Q: The target is a hemerythrin domain-containing protein from Vogesella, possibly a single domain of it: MNLHEYLIAAHRRCRLLLGEVRHQVDGDAWVTAQQQCRALCVEMDGHFTDEEQILYPLFEQATAMPRGPTEIMRYEHDQMRELMEAMYQAISQQQRQRFDELADSLQQLLQQHNVKEESILYPFCQPGPAAMMALLADKPSDPA

The starting design is a 70-residue minibinder: MTKEELLRRADRVYREAKAFAREHGDEMLAEAADGLKRYRDYLADNAASDDDLELLEYAIELLRKQMRRR

Folding the sequences together gives this model.
Amino acid sequence: MNLHEYLIAAHRRCRLLLGEVRHQVDGDAWVTAQQQCRALCVEMDGHFTDEEQILYPLFEQATAMPRGPTEIMRYEHDQMRELMEAMYQAISQQQRQRFDELADSLQQLLQQHNVKEESILYPFCQPGPAAMMALLADKPSDPA
Amino acid sequence: MTKEELLRRADRVYREAKAFAREHGDEMLAEAADGLKRYRDYLADNAASDDDLELLEYAIELLRKQMRRR
Repeated sequence: MNLHEYLIAAHRRCRLLLGEVRHQVDGDAWVTAQQQCRALCVEMDGHFTDEEQILYPLFEQATAMPRGPTEIMRYEHDQMRELMEAMYQAISQQQRQRFDELADSLQQLLQQHNVKEESILYPFCQPGPAAMMALLADKPSDPA
Repeated sequence: MTKEELLRRADRVYREAKAFAREHGDEMLAEAADGLKRYRDYLADNAASDDDLELLEYAIELLRKQMRRR
């Protein structure tokens, strides 16, 4: 599996997890929704960290753009982290309307964010074996 | 610059980069050009923030820079 396939798979997993959280909230399964939202937060933060530590530096080096595109992308990561925290709190308080609004915002931002990464950044990011090994070494081998 | 002007410029740079990549056998540039086209088309069909348009401007500049280095 190459870097792009690995990261696109992470994008798909995050999208599926968000959908599962929304499904549980729709069914008033608040305890399950909270468990799934924690799983989403862990998955997304891990994915964002991989990009911030490995992908974005590769892009900056390959393009000689140390600021600009990756600065925008890092800012969006922080926005999504804030949205996820607010979503978690809304679930904890069983605030359906607030949760729906936050989840809509996260879903839209995540889609737009992933389009930018996959379309603009990925073509310039070609990791060496060491960078790829570092990326994979930070992941659990199999889900428990 | 307006969204419409950026979209037209992106399409022009896409065509230029594709032709340039084919002439020089540059697969990475071809992939980047295809990416620019996909993002331009996405923005044409969707609402775009100032940051989205700024990223499009960066992408245009990146491709032009790659072609100039050759």

Where do they meet?

A: Binder helices 2 and 3 lie against a mostly helical site. Target Phe59, Met65, Pro69, Ile72, Val115, Ile120 and Phe124 offer a nonpolar surface, with the charged Glu76 and Lys116 alongside. All structures and outcomes here come from computation, not from experiment. Each variant is built on the best design so far, the incumbent, and compared with it.

Q: What does Gly35→His/Tyr42→Arg do?

A: In helix 2, Gly35 grazes target Ser119 and Ile120, while Tyr42 rests against target Gln112 and Val115. The calculation strongly disfavors the variant and finds no reliable placement for it. Histidine may crowd a close approach, or arginine may suit the valine poorly.

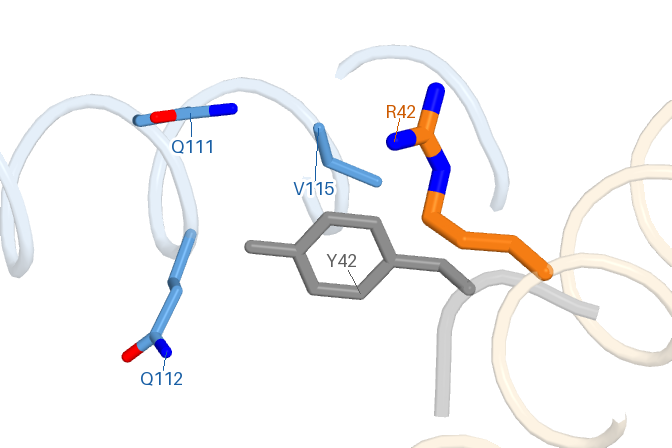
Tyr42→Arg beside target Gln111, Gln112 and Val115, with the old side chain gray, the new one orange and target residues blue. Throughout, dashed lines are the polar contacts of just the one model drawn; the discussion ignores those that don't recur across predictions.

Q: And Leu36→Ile/Asp52→Asn?

A: Leu36 brushes target Ser119 and Ile120. Asp52, in helix 3, forms a salt bridge with target Lys116 but lies near the like-charged Glu76. This variant is disfavored. Ile36 keeps the light contacts, while Asn52 hardly reaches the lysine. Losing the bridge may cost more than relieving the repulsion gains, though contacts elsewhere also change.

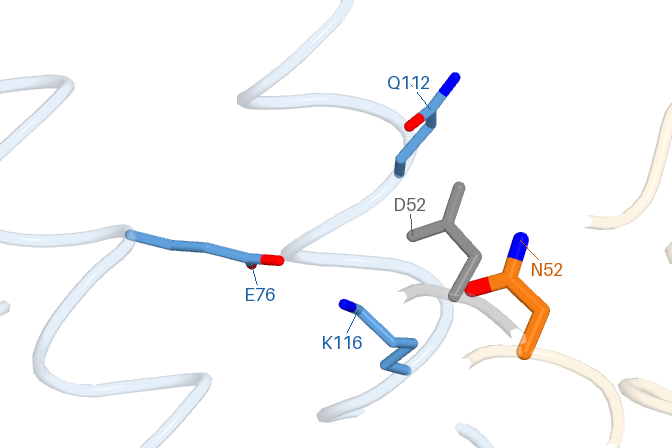
Asp52→Asn with target Glu76, Gln112 and Lys116.

Q: How about Glu31→Thr/Ala59→Leu?

A: Binder Glu31 meets target Pro123, and binder Ala59 meets target Ile120. The pair is heavily disfavored. Both new residues keep those partners, so the contacts explain little. Leucine may be too large for a space that fits alanine.

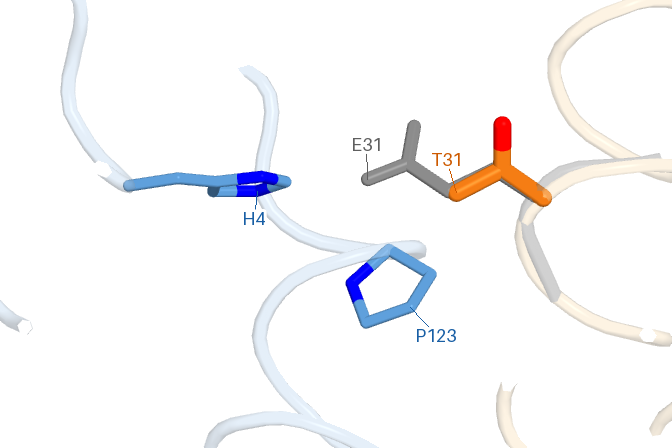
Glu31→Thr with target His4 and Pro123.

Q: What comes of Asp51→Tyr/Leu62→Ile?

A: In helix 3, Asp51 skims target Ile72 and Tyr75, and Leu62 nestles among target Phe59, Thr63, Met65 and Phe124. The calculation favors this variant, which becomes the incumbent. Tyr51 now lies firmly against the two residues aspartate skimmed, and Ile62 retains leucine's partners. The ring plausibly covers more nonpolar surface, but either substitution could be responsible.

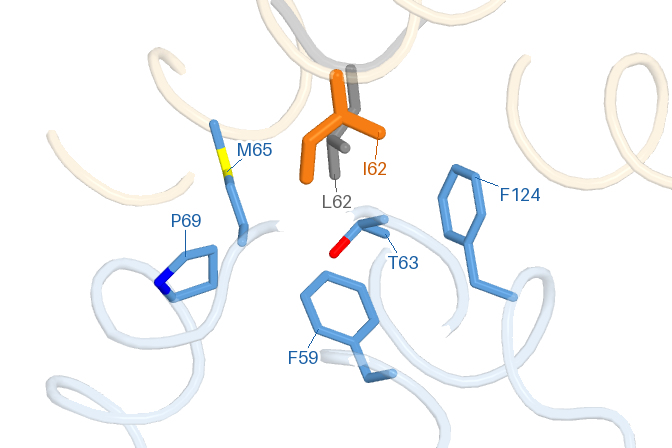
Leu62→Ile among target Phe59, Thr63, Met65, Pro69 and Phe124.

Q: What about Gly35→Thr/Tyr58→Thr?

A: Gly35 lightly touches target Ser119 and Ile120, while Tyr58 in helix 3 spreads across target Met65, Gly68, Pro69 and Ile72. The result is strongly disfavored, with no dependable bound arrangement. Threonine probably cannot replace the broad ring, and its branch may also intrude at position 35.

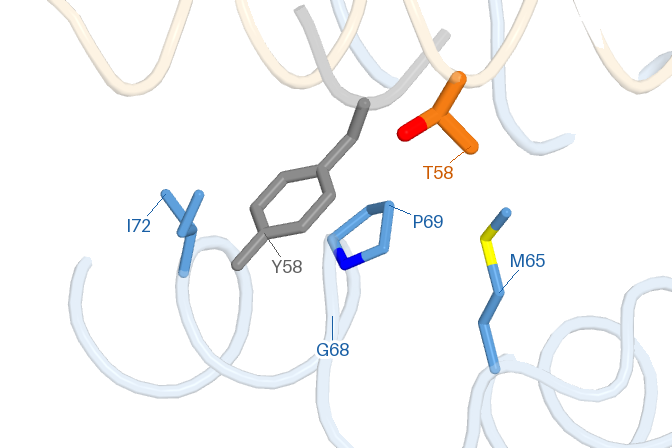
Tyr58→Thr with target Met65, Gly68, Pro69 and Ile72.

Q: How does Tyr42→Phe/Gln66→Met fare?

A: In the incumbent, Tyr42 contacts target Val115 and Gln66 contacts target Phe124. The calculation is indifferent, so neither substitution is kept. Phe42 reaches target Gln111 and Gln112 as well as Val115, and Met66 keeps glutamine's partner. The tyrosine hydroxyl appears dispensable in this setting.

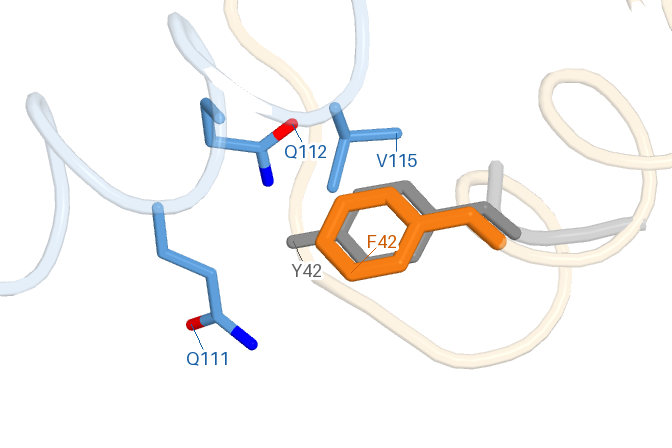
Tyr42→Phe beside target Gln111, Gln112 and Val115.

Q: And Tyr39→Met/Ile62→Phe?

A: Tyr39 in helix 2 covers target Val115, Lys116 and Ile120, and Ile62 sits among target Phe59, Thr63, Met65 and Phe124. This is disfavored by a wide margin. Met39 trades target Val115 for Ser119, and Phe62 loses target Phe59 and Met65. A rigid ring may fit that pocket poorly, although removing Tyr39 could matter too.

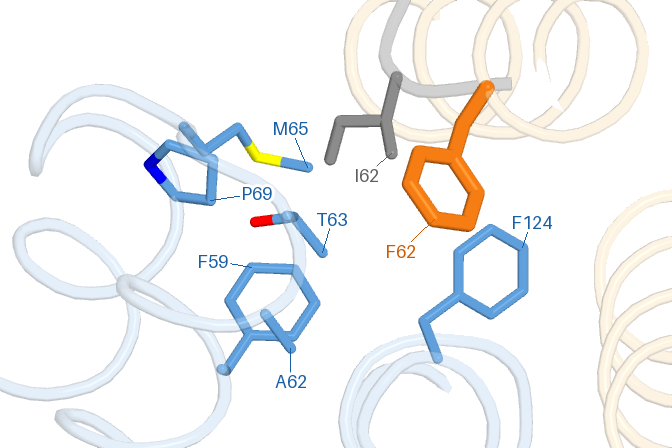
Ile62→Phe among target Phe59, Ala62, Thr63, Met65, Pro69 and Phe124.

Q: What happens with Ala32→Arg/Tyr58→Phe?

A: Ala32 rests against target Phe124, and Tyr58 spans target Met65, Gly68, Pro69 and Ile72. The calculation strongly disfavors the pair. Arg32 hydrogen-bonds to the backbone of target Pro123 and Phe124, while Phe58 exchanges target Gly68 and Ile72 for Phe59 and Thr63. Binder Tyr51 and Glu54 also lose contacts. Making room for arginine may disturb helix 3's fit, despite the new hydrogen bonds.

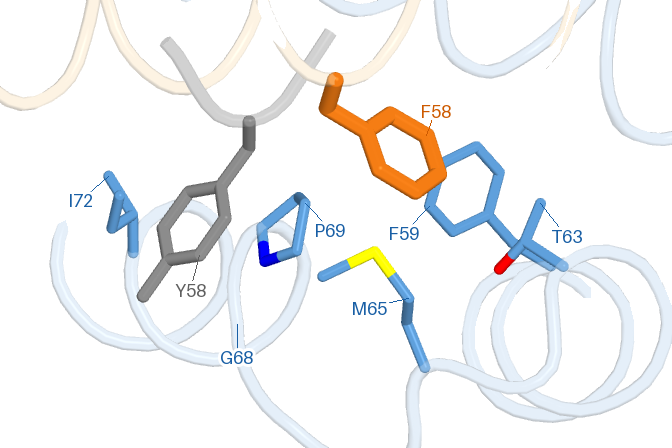
Tyr58→Phe with target Phe59, Thr63, Met65, Gly68, Pro69 and Ile72.

Q: What of Glu31→Leu/Ala59→Lys?

A: Glu31 now only grazes target Pro123, and binder Ala59 faces target Ile120. The variant is heavily disfavored and cannot be placed with confidence. A long, charged lysine against nonpolar surface is a likely cause. That fits the earlier leucine result, but both variants also replace Glu31.

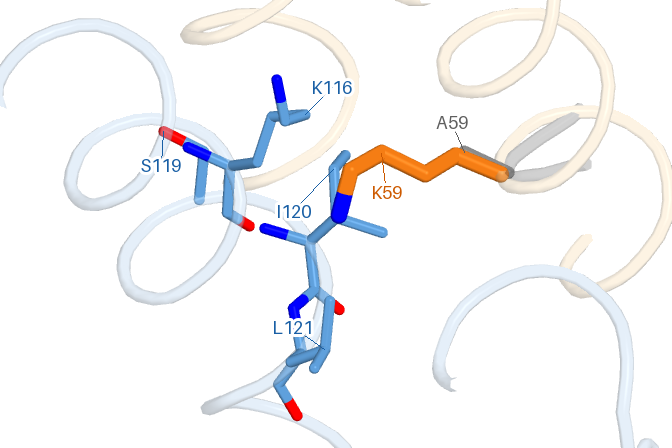
Ala59→Lys, laid onto the earlier design's pose, with target Lys116, Ser119, Ile120 and Leu121.

Q: And Tyr51→Ser/Tyr58→Phe?

A: Tyr51 lies against target Ile72 and Tyr75, and Tyr58 against target Met65, Gly68, Pro69 and Ile72. The outcome is about even, and the incumbent stays. Ser51 makes only faint contacts, while Phe58 preserves all of tyrosine's. Phenylalanine thus seems tolerable here, which casts suspicion on Arg32 in the earlier pairing.

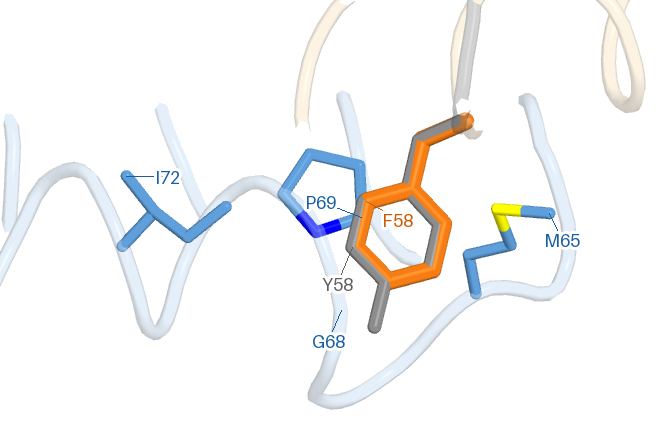
Tyr58→Phe with target Met65, Gly68, Pro69 and Ile72.

Q: How does Glu31→Ile/Ile62→Val compare?

A: Glu31 skims target Pro123, and Ile62 contacts target Phe59, Thr63, Met65 and Phe124. The calculation strongly disfavors this one. Ile31 sits more snugly on the proline, but Val62 no longer reaches target Phe59. Valine, a carbon shorter, may underfill the pocket, and losing the glutamate may add to the cost.

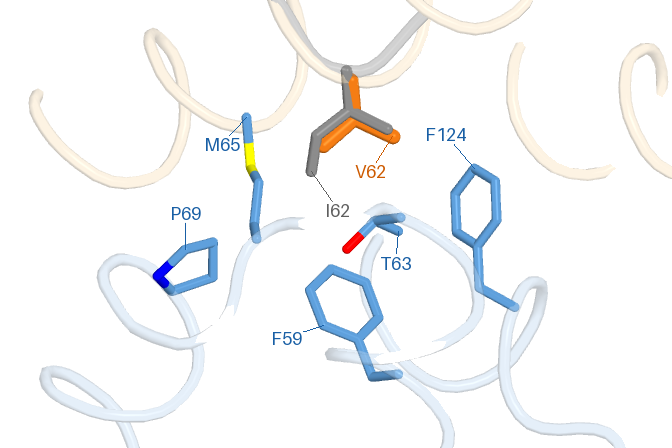
Ile62→Val among target Phe59, Thr63, Met65, Pro69 and Phe124.

Q: What does Tyr51→Asn/Leu55→Val do?

A: Tyr51 meets target Ile72 and Tyr75, and Leu55, a helical turn along, meets target Pro69, Ile72, Lys116 and Ile120. The variant is favored and takes over as incumbent. Asn51 keeps target Ile72 and hydrogen-bonds to Glu76. Val55 gives up only the proline, and binder Tyr39 gains target Ser119. An amide suited to the carboxylate and a more compact nonpolar neighbor may both help, but their shares cannot be separated.

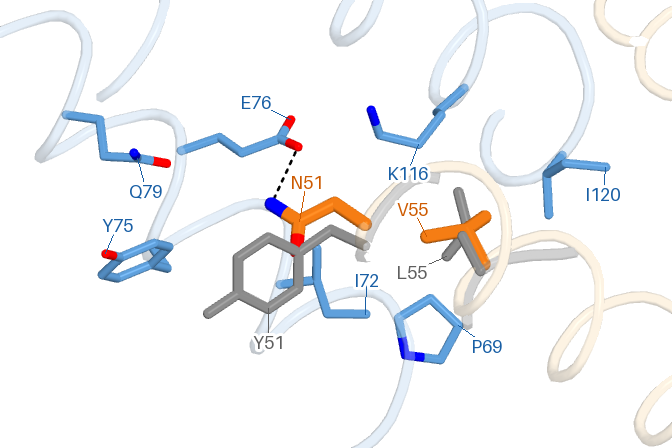
Tyr51→Asn/Leu55→Val with target Pro69, Ile72, Tyr75, Glu76, Lys116 and Ile120.

Q: What about Asn51→Ser/Tyr58→Leu?

A: Asn51 touches target Ile72 and bonds to Glu76, while Tyr58 covers target Met65, Gly68, Pro69 and Ile72. The pair is strongly disfavored. The binder shifts, and neither new residue holds a consistent contact. Since serine at 51 is tolerated earlier alongside Phe58, losing the aromatic ring is the likelier cause.

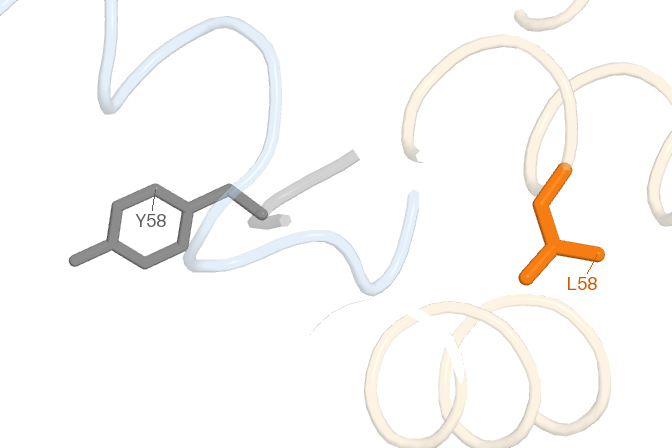
Tyr58→Leu, with the old binder laid onto the new pose and no target residue near enough to draw.

Q: And Met28→Leu/Val55→Ala?

A: Met28 in helix 2 leans on target Phe124, and Val55 on target Ile72, Lys116 and Ile120. The calculation disfavors the change. Leu28 moves to target Pro123, and Ala55 retains only the lysine. Alanine is probably too small to reach the two isoleucines.

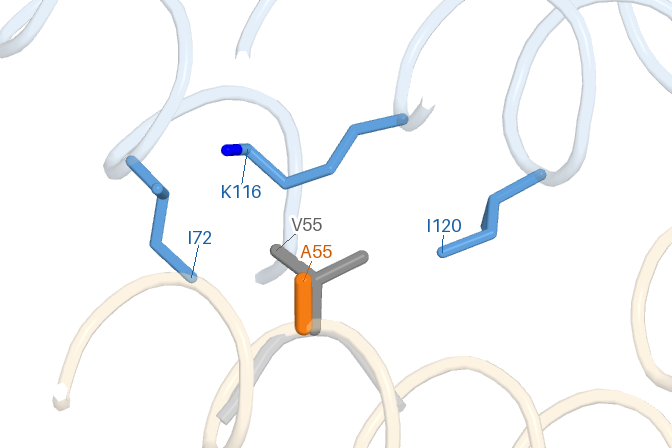
Val55→Ala with target Ile72, Lys116 and Ile120.

Q: How about Met28→Val/Glu54→Val?

A: Met28 contacts target Phe124, and Glu54 in helix 3 contacts target Ile72. This is neither favored nor disfavored, leaving the incumbent in place. Val28 just brushes target Pro123, Phe124 and Gln126, while Val54 keeps the isoleucine. Neither methionine's reach nor glutamate's charge seems essential.

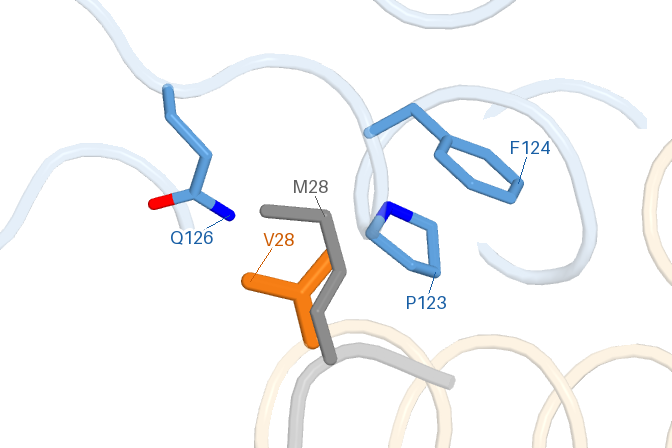
Met28→Val near target Pro123, Phe124 and Gln126.

Q: What comes of Leu36→Gly/Asn51→Gln?

A: Leu36 grazes target Ser119 and Ile120, and Asn51 engages target Ile72 and Glu76. The variant is disfavored. Gly36 keeps the faint contacts, and Gln51 keeps the isoleucine but loses the hydrogen bond. The longer side chain may misplace its amide, and glycine may destabilize helix 2.

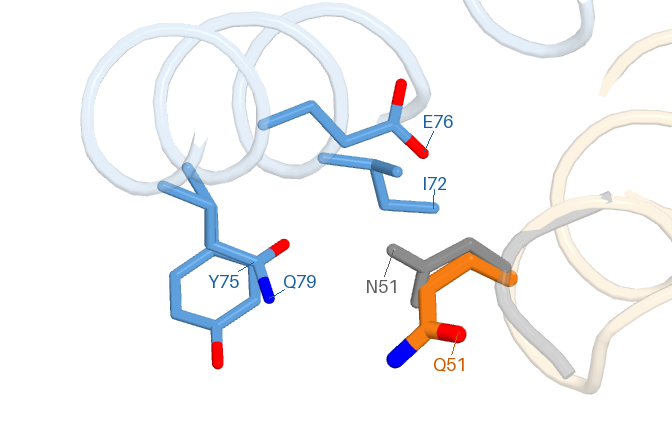
Asn51→Gln with target Ile72, Tyr75, Glu76 and Gln79.

Q: And Gly35→Gln/Tyr42→Val?

A: Gly35 skims target Ser119 and Ile120, while Tyr42 rests on target Val115 and now hydrogen-bonds to Gln111. The calculation disfavors the pair. Gln35 settles against target Ser119 and Pro123, but Val42 has no lasting contact. A larger residue can apparently fit at 35, though perhaps without making up for the missing ring.

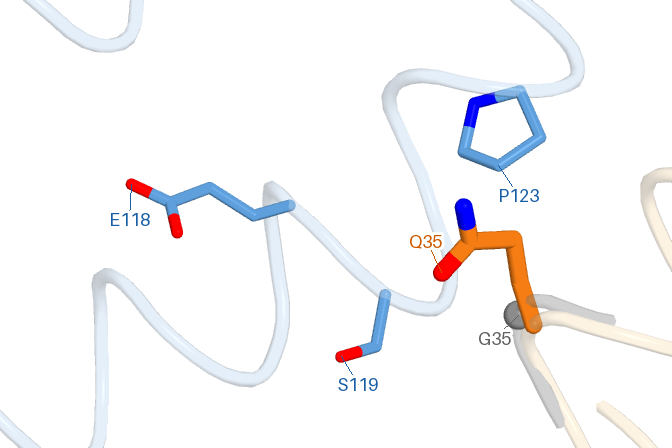
Gly35→Gln beside target Glu118, Ser119 and Pro123.

Q: What happens with Asn51→Tyr/Ile62→Val?

A: Asn51 meets target Ile72 and Glu76, and Ile62 meets target Phe59, Thr63, Met65 and Phe124. This comes out disfavored. Tyr51 regains target Tyr75 but lacks the hydrogen bond, and Val62 again misses target Phe59. The repeated loss suggests that valine is too short, though neither variant tests it alone.

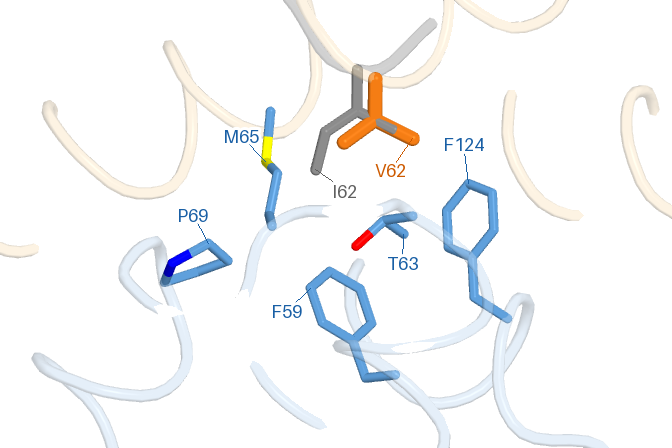
Ile62→Val with target Phe59, Thr63, Met65, Pro69 and Phe124.

Q: How does Asn51→Ser/Val55→Gln fare?

A: Asn51 contacts target Ile72 and Glu76, and Val55 contacts target Ile72, Lys116 and Ile120. The variant is disfavored by the calculation. Ser51 only brushes asparagine's partners. Gln55 hydrogen-bonds to the backbone of target Pro69 but leaves Ile120. The new bond probably does not repay the lost one and the lost nonpolar contact.

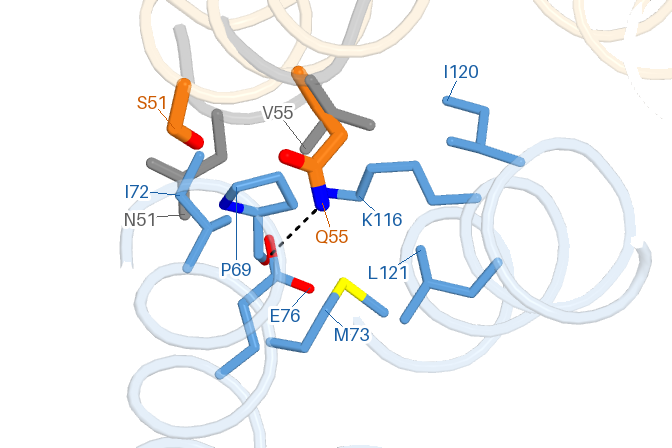
Asn51→Ser/Val55→Gln with target Pro69, Ile72, Glu76, Lys116 and Ile120.

Q: Which design is the best overall?

A: It is the incumbent carrying Asp51→Asn/Leu55→Val/Leu62→Ile, which is strongly favored over the start and has a confidently predicted interface. Its sequence is: MTKEELLRRADRVYREAKAFAREHGDEMLAEAADGLKRYRDYLADNAASDNDLEVLEYAIEILRKQMRRR

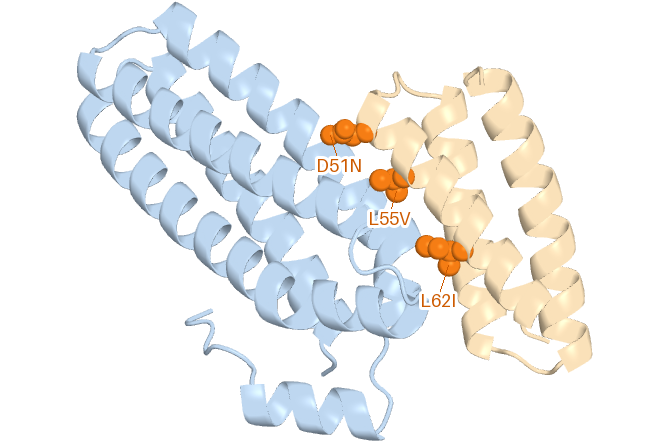
The whole final complex, with the target pale blue, the binder pale orange and the side chains that differ from the start as orange spheres.

Q: What does this target want from a binder?

A: The substitutions come in pairs, so preferences at single positions are inferences. On binder helix 3, the predictions favor closely sized nonpolar side chains: valine at 55 reaching target Ile72 and Ile120, an aromatic ring at 58 across target Met65 and Pro69, alanine at 59 against target Ile120, and isoleucine at 62 reaching target Phe59. Beside these, they favor Asn51 for its hydrogen bond to target Glu76 and Asp52 for its salt bridge to target Lys116.

On helix 2, they favor keeping small residues at 32 and 35, and rings at 39 and 42 around target Val115. Every variant replacing Glu31 is strongly disfavored, though each also alters 59 or 62. Binder positions 28, 54 and 66 look more forgiving.

The predictions argue against bulk or charge at 32 and 59, removing the ring at 58, valine or phenylalanine at 62, and giving up nonpolar contact at 55, even for a new hydrogen bond.